Mutating a minibinder against a bacterial isopropylmalate/homocitrate/citramalate synthase

A tryptophan, the only one in the site, lay on a helix near the end of the target, a bacterial protein of the isopropylmalate/homocitrate/citramalate synthase family. The site also included a glutamate-rich loop and a hydrophobic pocket. All structures and binding effects described here were computed, not measured, and may be mistaken.

Target sequence: MKGVEIVKAYYNSFNQKDWQGMLDLLDENIRHESNQGDVRVGKEKFTAFLQKMDESYEETLTDMVFLAEETGTRVAVEFVVNGIYKKGEEGLPEAHGQTYVLPAGAFLEVKDGKITRVTTYYNLTLWIELVSK

Starting binder, 91 residues: MIEELEKELEELAKKPPEEQFRNIKDFVDKVLEELTDPEDPENRKFERRVQTQINKIFKALADELSDEQKMELIDLTVRLIPRSGLDPGVV

Folding the sequences together gives this model.
Amino acid sequence: MKGVEIVKAYYNSFNQKDWQGMLDLLDENIRHESNQGDVRVGKEKFTAFLQKMDESYEETLTDMVFLAEETGTRVAVEFVVNGIYKKGEEGLPEAHGQTYVLPAGAFLEVKDGKITRVTTYYNLTLWIELVSK
Amino acid sequence: MIEELEKELEELAKKPPEEQFRNIKDFVDKVLEELTDPEDPENRKFERRVQTQINKIFKALADELSDEQKMELIDLTVRLIPRSGLDPGVV
């Protein structure tokens, strides 16, 4: 039982916009660490994050490479985010349907067949550059 | 204390965009020095308004600014986003 297969299913669900499929793979106390901002704990806050994603962005991950250490409990993924910026909020650049292509990665923990942590990283400066045009 | 910063932002926003550009970094530095509690909702709200003003300067001067000058505005935005509780939804 390898965490890589769980993480592959998680990101495939993301690409299919199958938010429930993603939630089903998460531990009830999932720790979500985004590139910046507050840490989110639990499926309730993760669901709110997915709602915001669905409303404000449209992202598809390509060029995914999955790496795991020998026990399969820690997984790393690198990918390219192909996004459309659909809806803004005060403080962020104005959204008008701009597209962006952004290298990113994540580190995940898997225990008992569930993802217990997702930590995502990307270059925030680059994202701001891409959507400010 | 936000009241004084709000008045300063309002006065800055009335100036020509070029003058706003010349002054915005010092204003952001002052905001970051004076508003020290990043969990305070009023601080977060005000900092989002500052970010919006930076975006307005960028838009107004986009054809006139060098790439380096554009990056100066972007760096200010990047400094404010985590503090204001904004979290762009990148996977």

The binder's third helix ran along the target loop around G91, and its fourth lay against the target helix bearing L124, W127 and I128. Its tail, residues 86 to 91, reached past that tryptophan into the pocket. Each mutant was made from the running best and compared with it.

1. As a result of T52N and P82F, predicted affinity was lost. On the third helix, N52 kept the hydrogen bond to the backbone of target G91 and added one to E90. On the fourth, F82 still touched target Q36 and also reached L124. These added contacts did not explain the loss, and the starting design was retained.

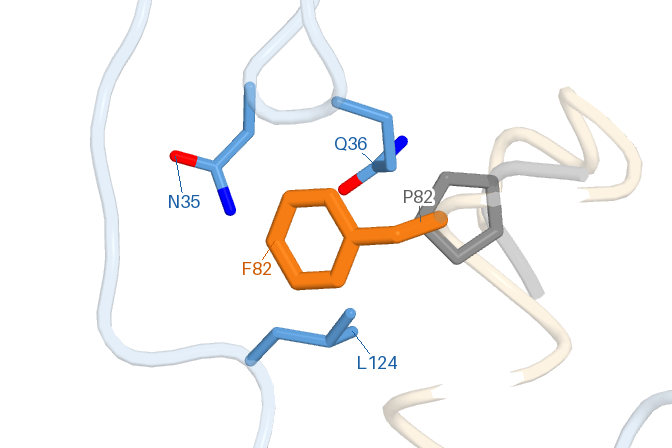
P82F near target Q36 and L124, with the old side chain gray, the new one orange and target residues blue. Dashes in these pictures mark polar contacts in a single prediction; the text follows the consensus of the predictions, so the two can differ.

2. For the Q51L and V90N mutant, the interface was predicted to bind better. L51 lay against target G91, as the glutamine had. In the tail, N90 exchanged contacts with target V81, L102 and W127 for one with S34 while keeping Y122, whose hydrogen bond to the backbone of binder P88 was new. Neither mutation could be credited alone, and both entered the running best.

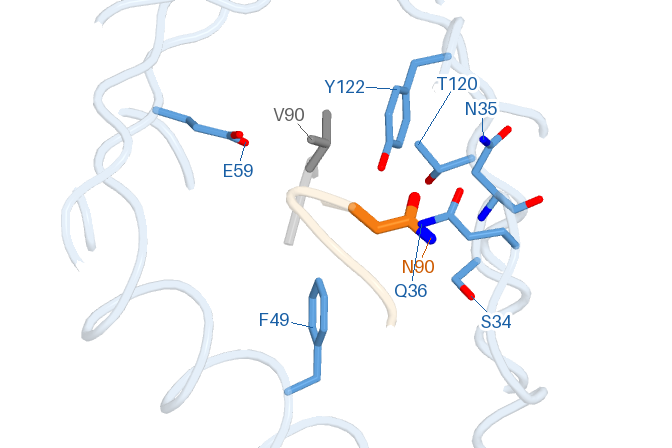
V90N among target S34, E59, T120 and Y122.

3. Modelling of T52D and L86M placed the mutant far below the running best. D52 lost the hydrogen bond to target G91 and brought a negative charge close to E90, whereas M86 kept the leucine's partners, target E89, G91 and L92. Repulsion from the acidic loop was a plausible cause, though the methionine may have contributed.

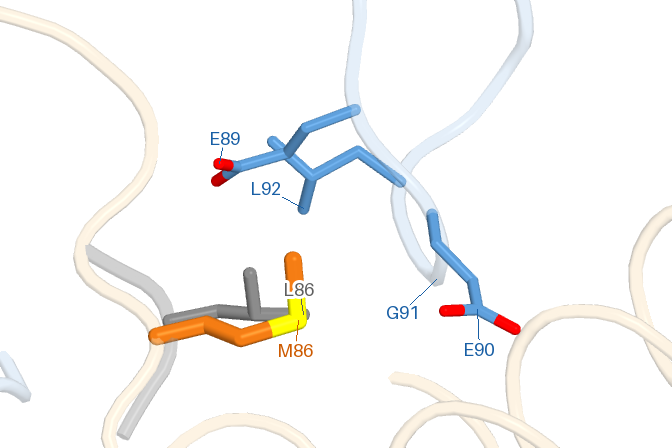
L86M beside target E89, G91 and L92.

4. The takeaway for R44K and D75S was that predicted binding held steady. K44, on the third helix, gave up the salt bridge to target D38, while binder R48 formed one with target E89. Position 75 had no lasting contact before or after. The D38 bridge thus seemed replaceable, and the running best was unchanged.

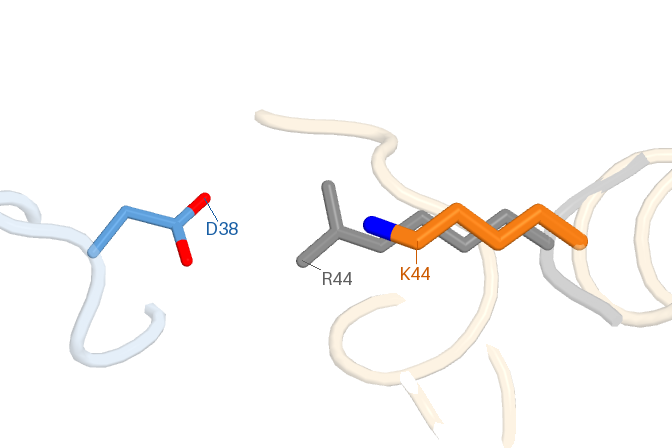
R44K near target D38.

5. R48P and P82N were assessed next, and the computed verdict was a large loss. P48 touched target E90 as the arginine had, and N82 turned a packing contact with target Q36 into a hydrogen bond. Proline lacks the amide hydrogen that a helix needs, so it may have distorted the third helix.

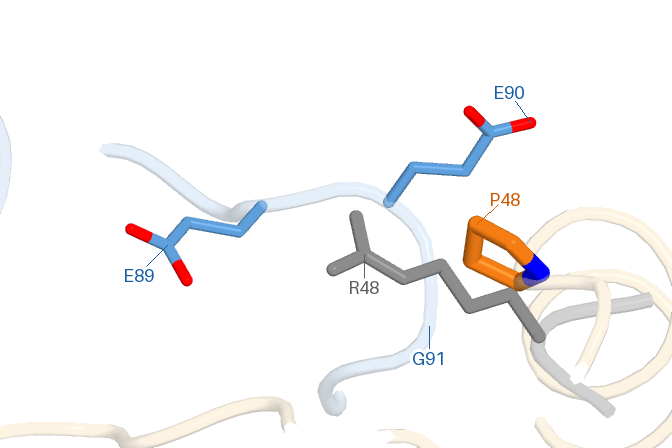
R48P beside target E89, E90 and G91.

6. The binder was modified through V78Y and L86K, and its predicted affinity fell sharply. V78, on the fourth helix, had rested on target L124 and T125, and L86 on the loop around G91. The mutant could not be placed reliably, so crowding by tyrosine and the loss of a nonpolar contact remained conjectures.

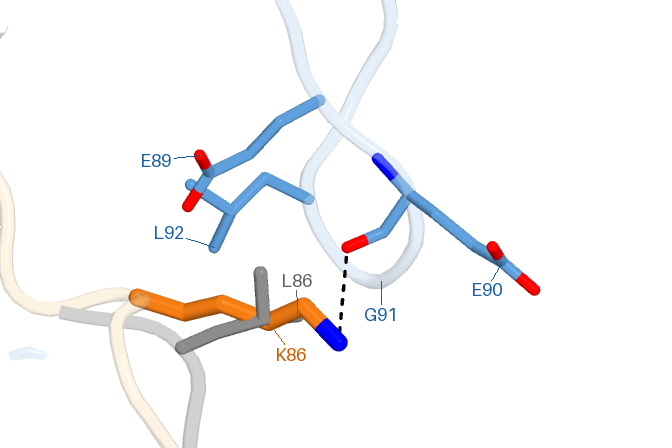
L86K with target E89, G91 and L92.

7. With R48Y and G89V, much of the predicted affinity was lost. Y48 only grazed target E90. The tail glycine had made a backbone hydrogen bond to target Y57; V89 bonded to Y122 instead and pressed against Y100, Y122 and W127. Binder D87 lost its bond to target Q36, suggesting that the added bulk displaced the tail.

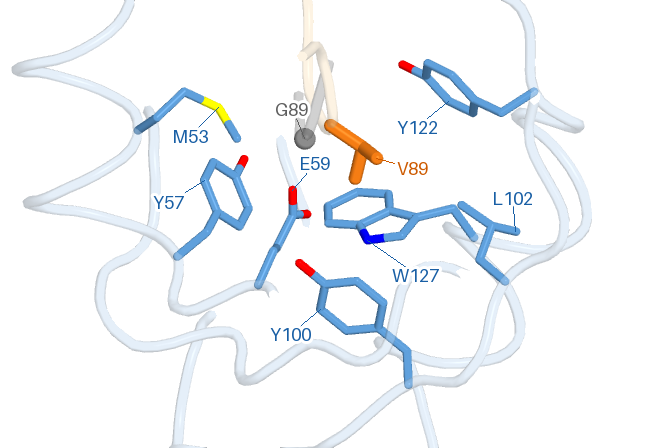
G89V among target Y57, Y100, Y122 and W127.

8. The I74D and G89P mutant was predicted to bind far worse. I74, on the fourth helix, had packed against target I128 and E129, and aspartate set like charge beside that glutamate. P89 lost the backbone bond to target Y57, and binder D87 lost its bonds to S34 and Q36. Both repulsion and a reshaped tail may have been costly.

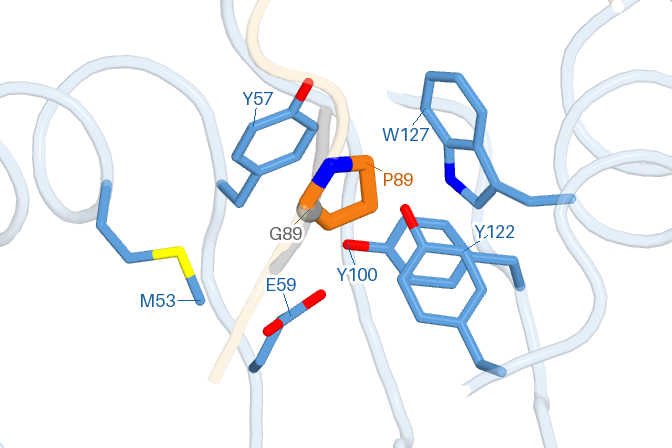
G89P near target Y57, Y122 and W127.

9. Calculation put L51K and L86A far below the running best. Both leucines had lain against target G91, with L86 also touching E89 and L92. No trustworthy arrangement emerged for the mutant, but stripping nonpolar cover from this loop was a reasonable explanation.

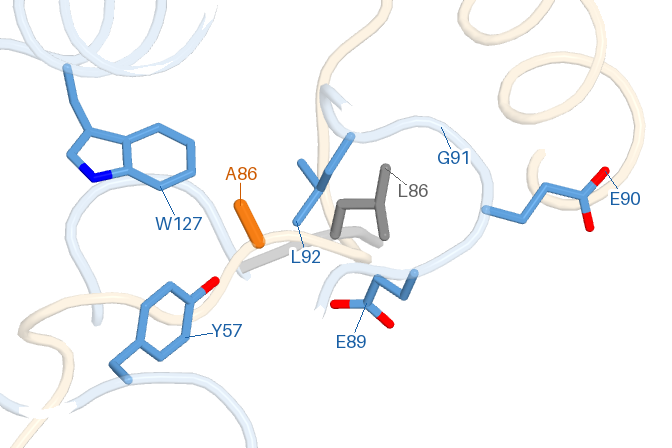
L86A, laid onto the earlier design's pose, beside target E89, G91 and L92.

10. For F58Y and T77Q, the finding was that predicted binding improved. Y58, on the third helix, still met target S132, and Q77, on the fourth, still met I128. The unchanged partners offered no explanation, although glutamine generally suits a helix better than threonine does. Both mutations were carried forward.

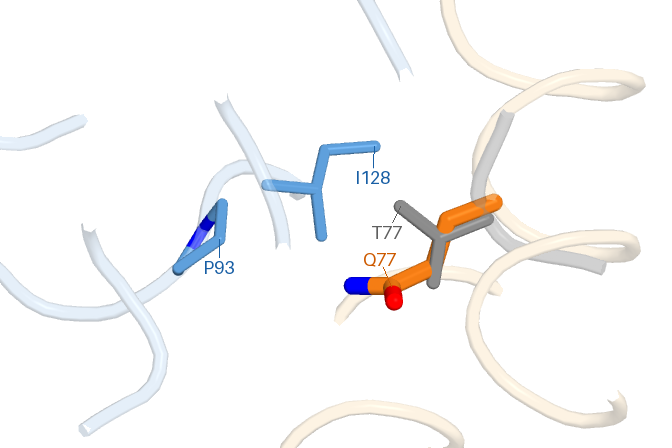
T77Q near target P93 and I128.

11. I81N and G89A received a computed verdict of heavy loss. I81, on the fourth helix, had spanned target L92, L124 and I128; asparagine kept only L124 and hydrogen-bonded to Q36. A89 preserved the backbone bond to target Y57, yet binder D87 again lost its bonds to S34 and Q36. A weakened hydrophobic cluster and a disturbed tail were both plausible causes.

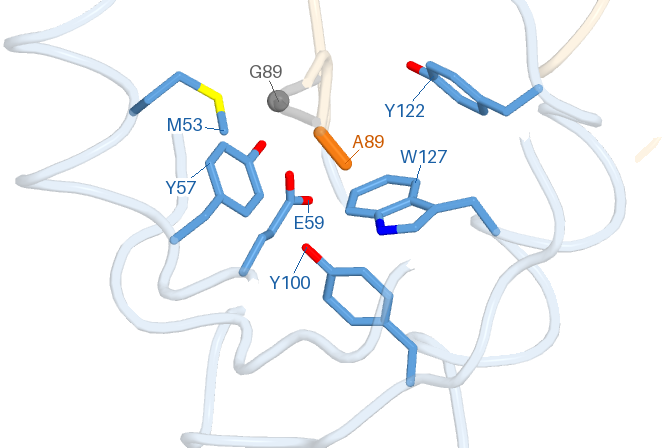
G89A near target Y57 and W127.

12. Through I81V and L86V, two side chains were shortened, and predicted affinity fell. V81 retained target L124 but no longer reached L92 or I128, and V86 lost target G91. Nonpolar character alone was apparently insufficient without the length to reach these partners.

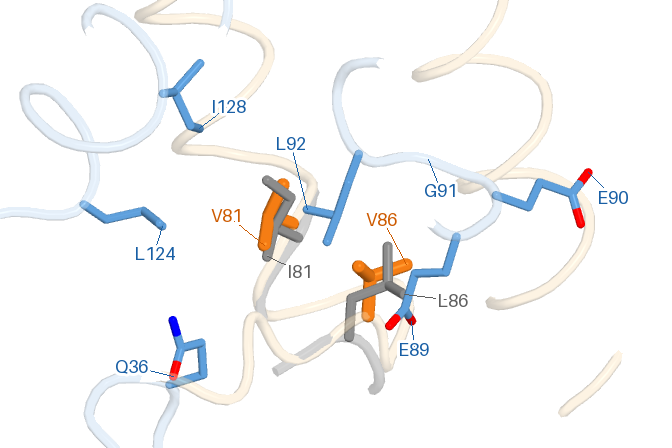
L86V and I81V among target G91, L92, L124 and I128.

13. As a result of L86F and D87G, predicted affinity dropped steeply. F86 kept target L92 and gained a backbone bond to Q36, but left E89 and G91. Glycine erased the hydrogen bonds from binder D87 to target S34 and Q36, along with its salt bridge to R40. The tail had probably lost a polar anchor.

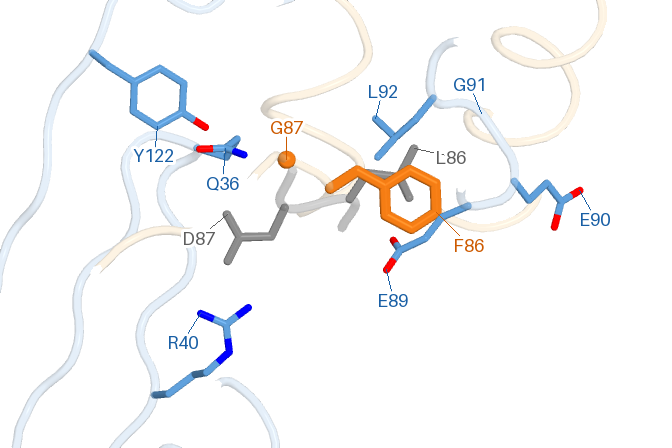
L86F and D87G with target Q36, R40, G91 and L92.

14. The R44E and N90Q mutant was predicted to bind no differently. E44 lost the bridge to target D38, and binder R48 again paired with target E89. N90 had been touching only target Y122, whereas Q90 hydrogen-bonded to E59, Y100 and Y122 and touched L102 and W127. The richer contacts brought no net gain, and neither mutation was kept.

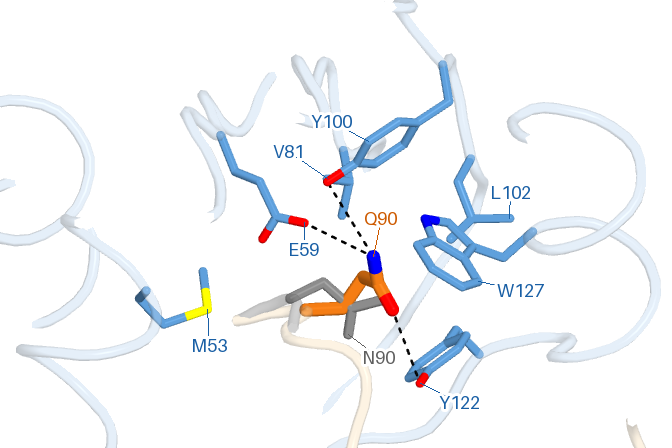
N90Q among target E59, Y100, Y122 and W127.

15. Modelling ranked V78M and D87K far below the running best. M78 held target L124 but lost T125. K87 formed a salt bridge with target D38 in place of the aspartate's bonds to S34, Q36 and R40. The new ion pair seemed a poor substitute for that network, although the methionine's share was unknown.

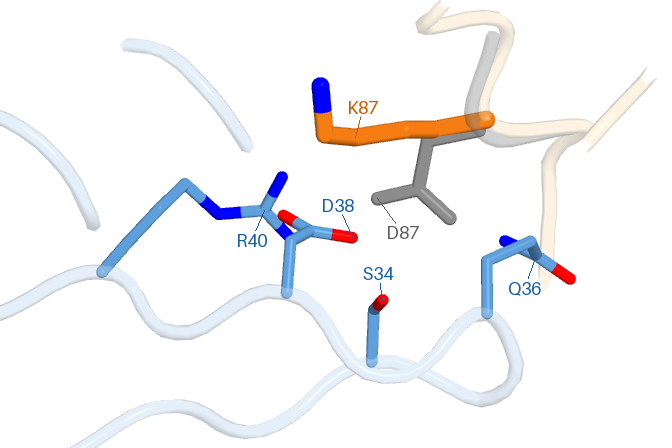
D87K near target S34, Q36, D38 and R40.

16. The takeaway for V78M and V91Y was that predicted binding deteriorated greatly. This time M78 kept both target L124 and T125. The terminal valine had sat among target Y11, F14, L61 and F79, with backbone bonds to E59 and T120. Tyrosine lost those bonds and shifted from Y11 and F14 toward V81 and A104, suggesting that it was too large for the pocket.

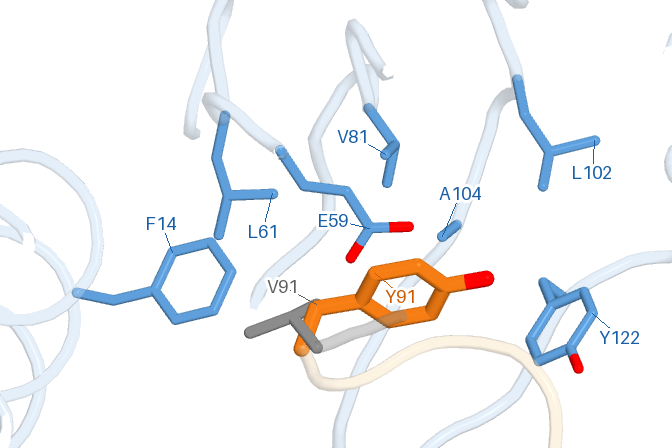
V91Y among target F14, E59, L61, V81 and A104.

17. For I74A and I81M, the computed verdict was a large loss. Isoleucine 74 had covered target T125, I128 and E129, but alanine merely brushed the first two. M81 kept target L92, L124 and I128. Thinner packing between the helices was the likelier cause, though neither mutation was tested alone.

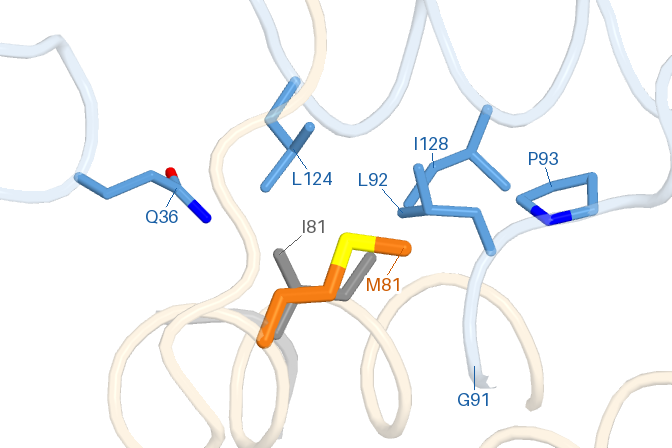
I81M among target L92, L124 and I128.

18. The tail was altered through P88E and V91T, and predicted affinity fell. E88 made side-chain hydrogen bonds to target Q36 and Y122 and kept W127, but lost the proline's contact with L92. T91 retained only target F14 and lost both backbone bonds. Threonine is about the size of valine, so its hydroxyl was probably ill suited to the nonpolar pocket.

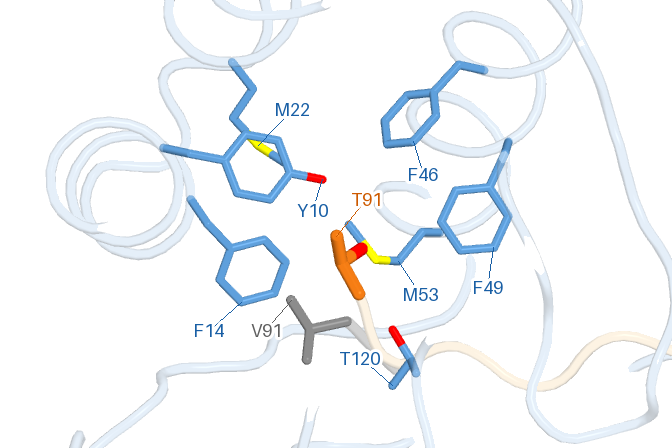
T91, from V91T, with target F14, F49 and T120.

19. As a result of T52S and N90V, predicted affinity was neither gained nor lost. S52 preserved the hydrogen bond to target G91. The restored V90 touched target L102 and W127 as well as Y122, while binder P88 lost its backbone bond to Y122. Position 90 appeared tolerant, and the running best stood.

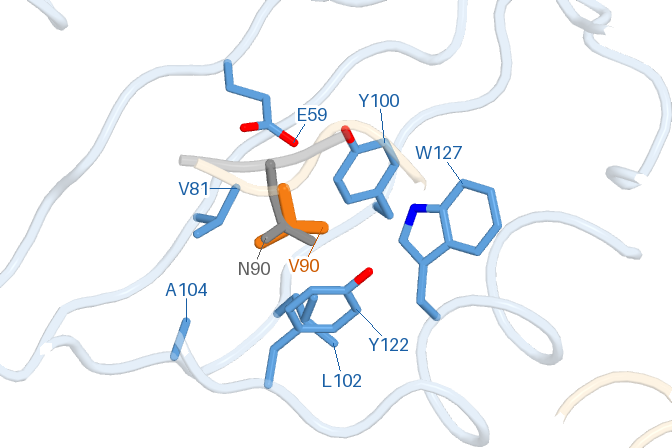
N90V among target L102, Y122 and W127.

The best design overall was mutant 10, carrying Q51L, F58Y, T77Q and V90N. It was predicted to bind far better than the start, with a confidently modelled interface.

Final binder: MIEELEKELEELAKKPPEEQFRNIKDFVDKVLEELTDPEDPENRKFERRVLTQINKIYKALADELSDEQKMELIDLQVRLIPRSGLDPGNV

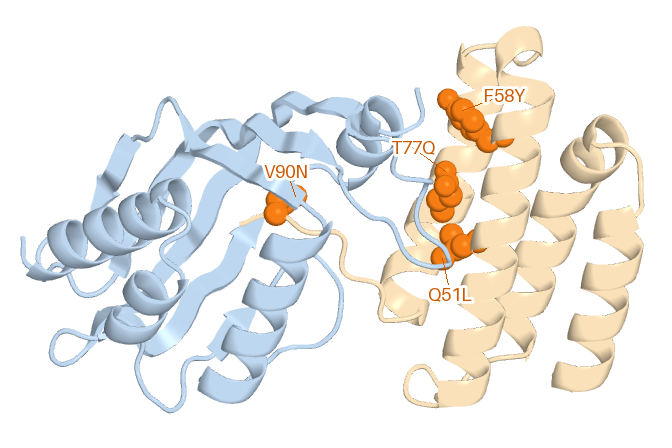
The final complex, with the target pale blue, the binder pale orange and side chains differing from the start as orange spheres.

Because mutations came in pairs, the preferences of single positions remained inferences. In the binder's tail, the predictions favored leucine at 86 against the target's G91 loop, aspartate at 87 for S34, Q36 and R40, proline at 88 against W127, and glycine at 89. Position 91 called for a small nonpolar side chain, valine, in the pocket of target Y11, F14, L61 and F79. Position 90 accepted asparagine, glutamine or valine.

On the fourth helix, the predictions favored branched hydrophobic residues, I74, V78 and I81, against target L124, T125 and I128, accompanied by Q77 and P82. On the third, they favored L51, Y58 and a small hydroxyl side chain at 52 bonding to target G91, while binder R44 seemed dispensable. They disfavored acids beside target E90 or E129, proline within the third helix, shortened hydrophobic contacts, any side chain at 89, and bulk or polarity in the terminal pocket.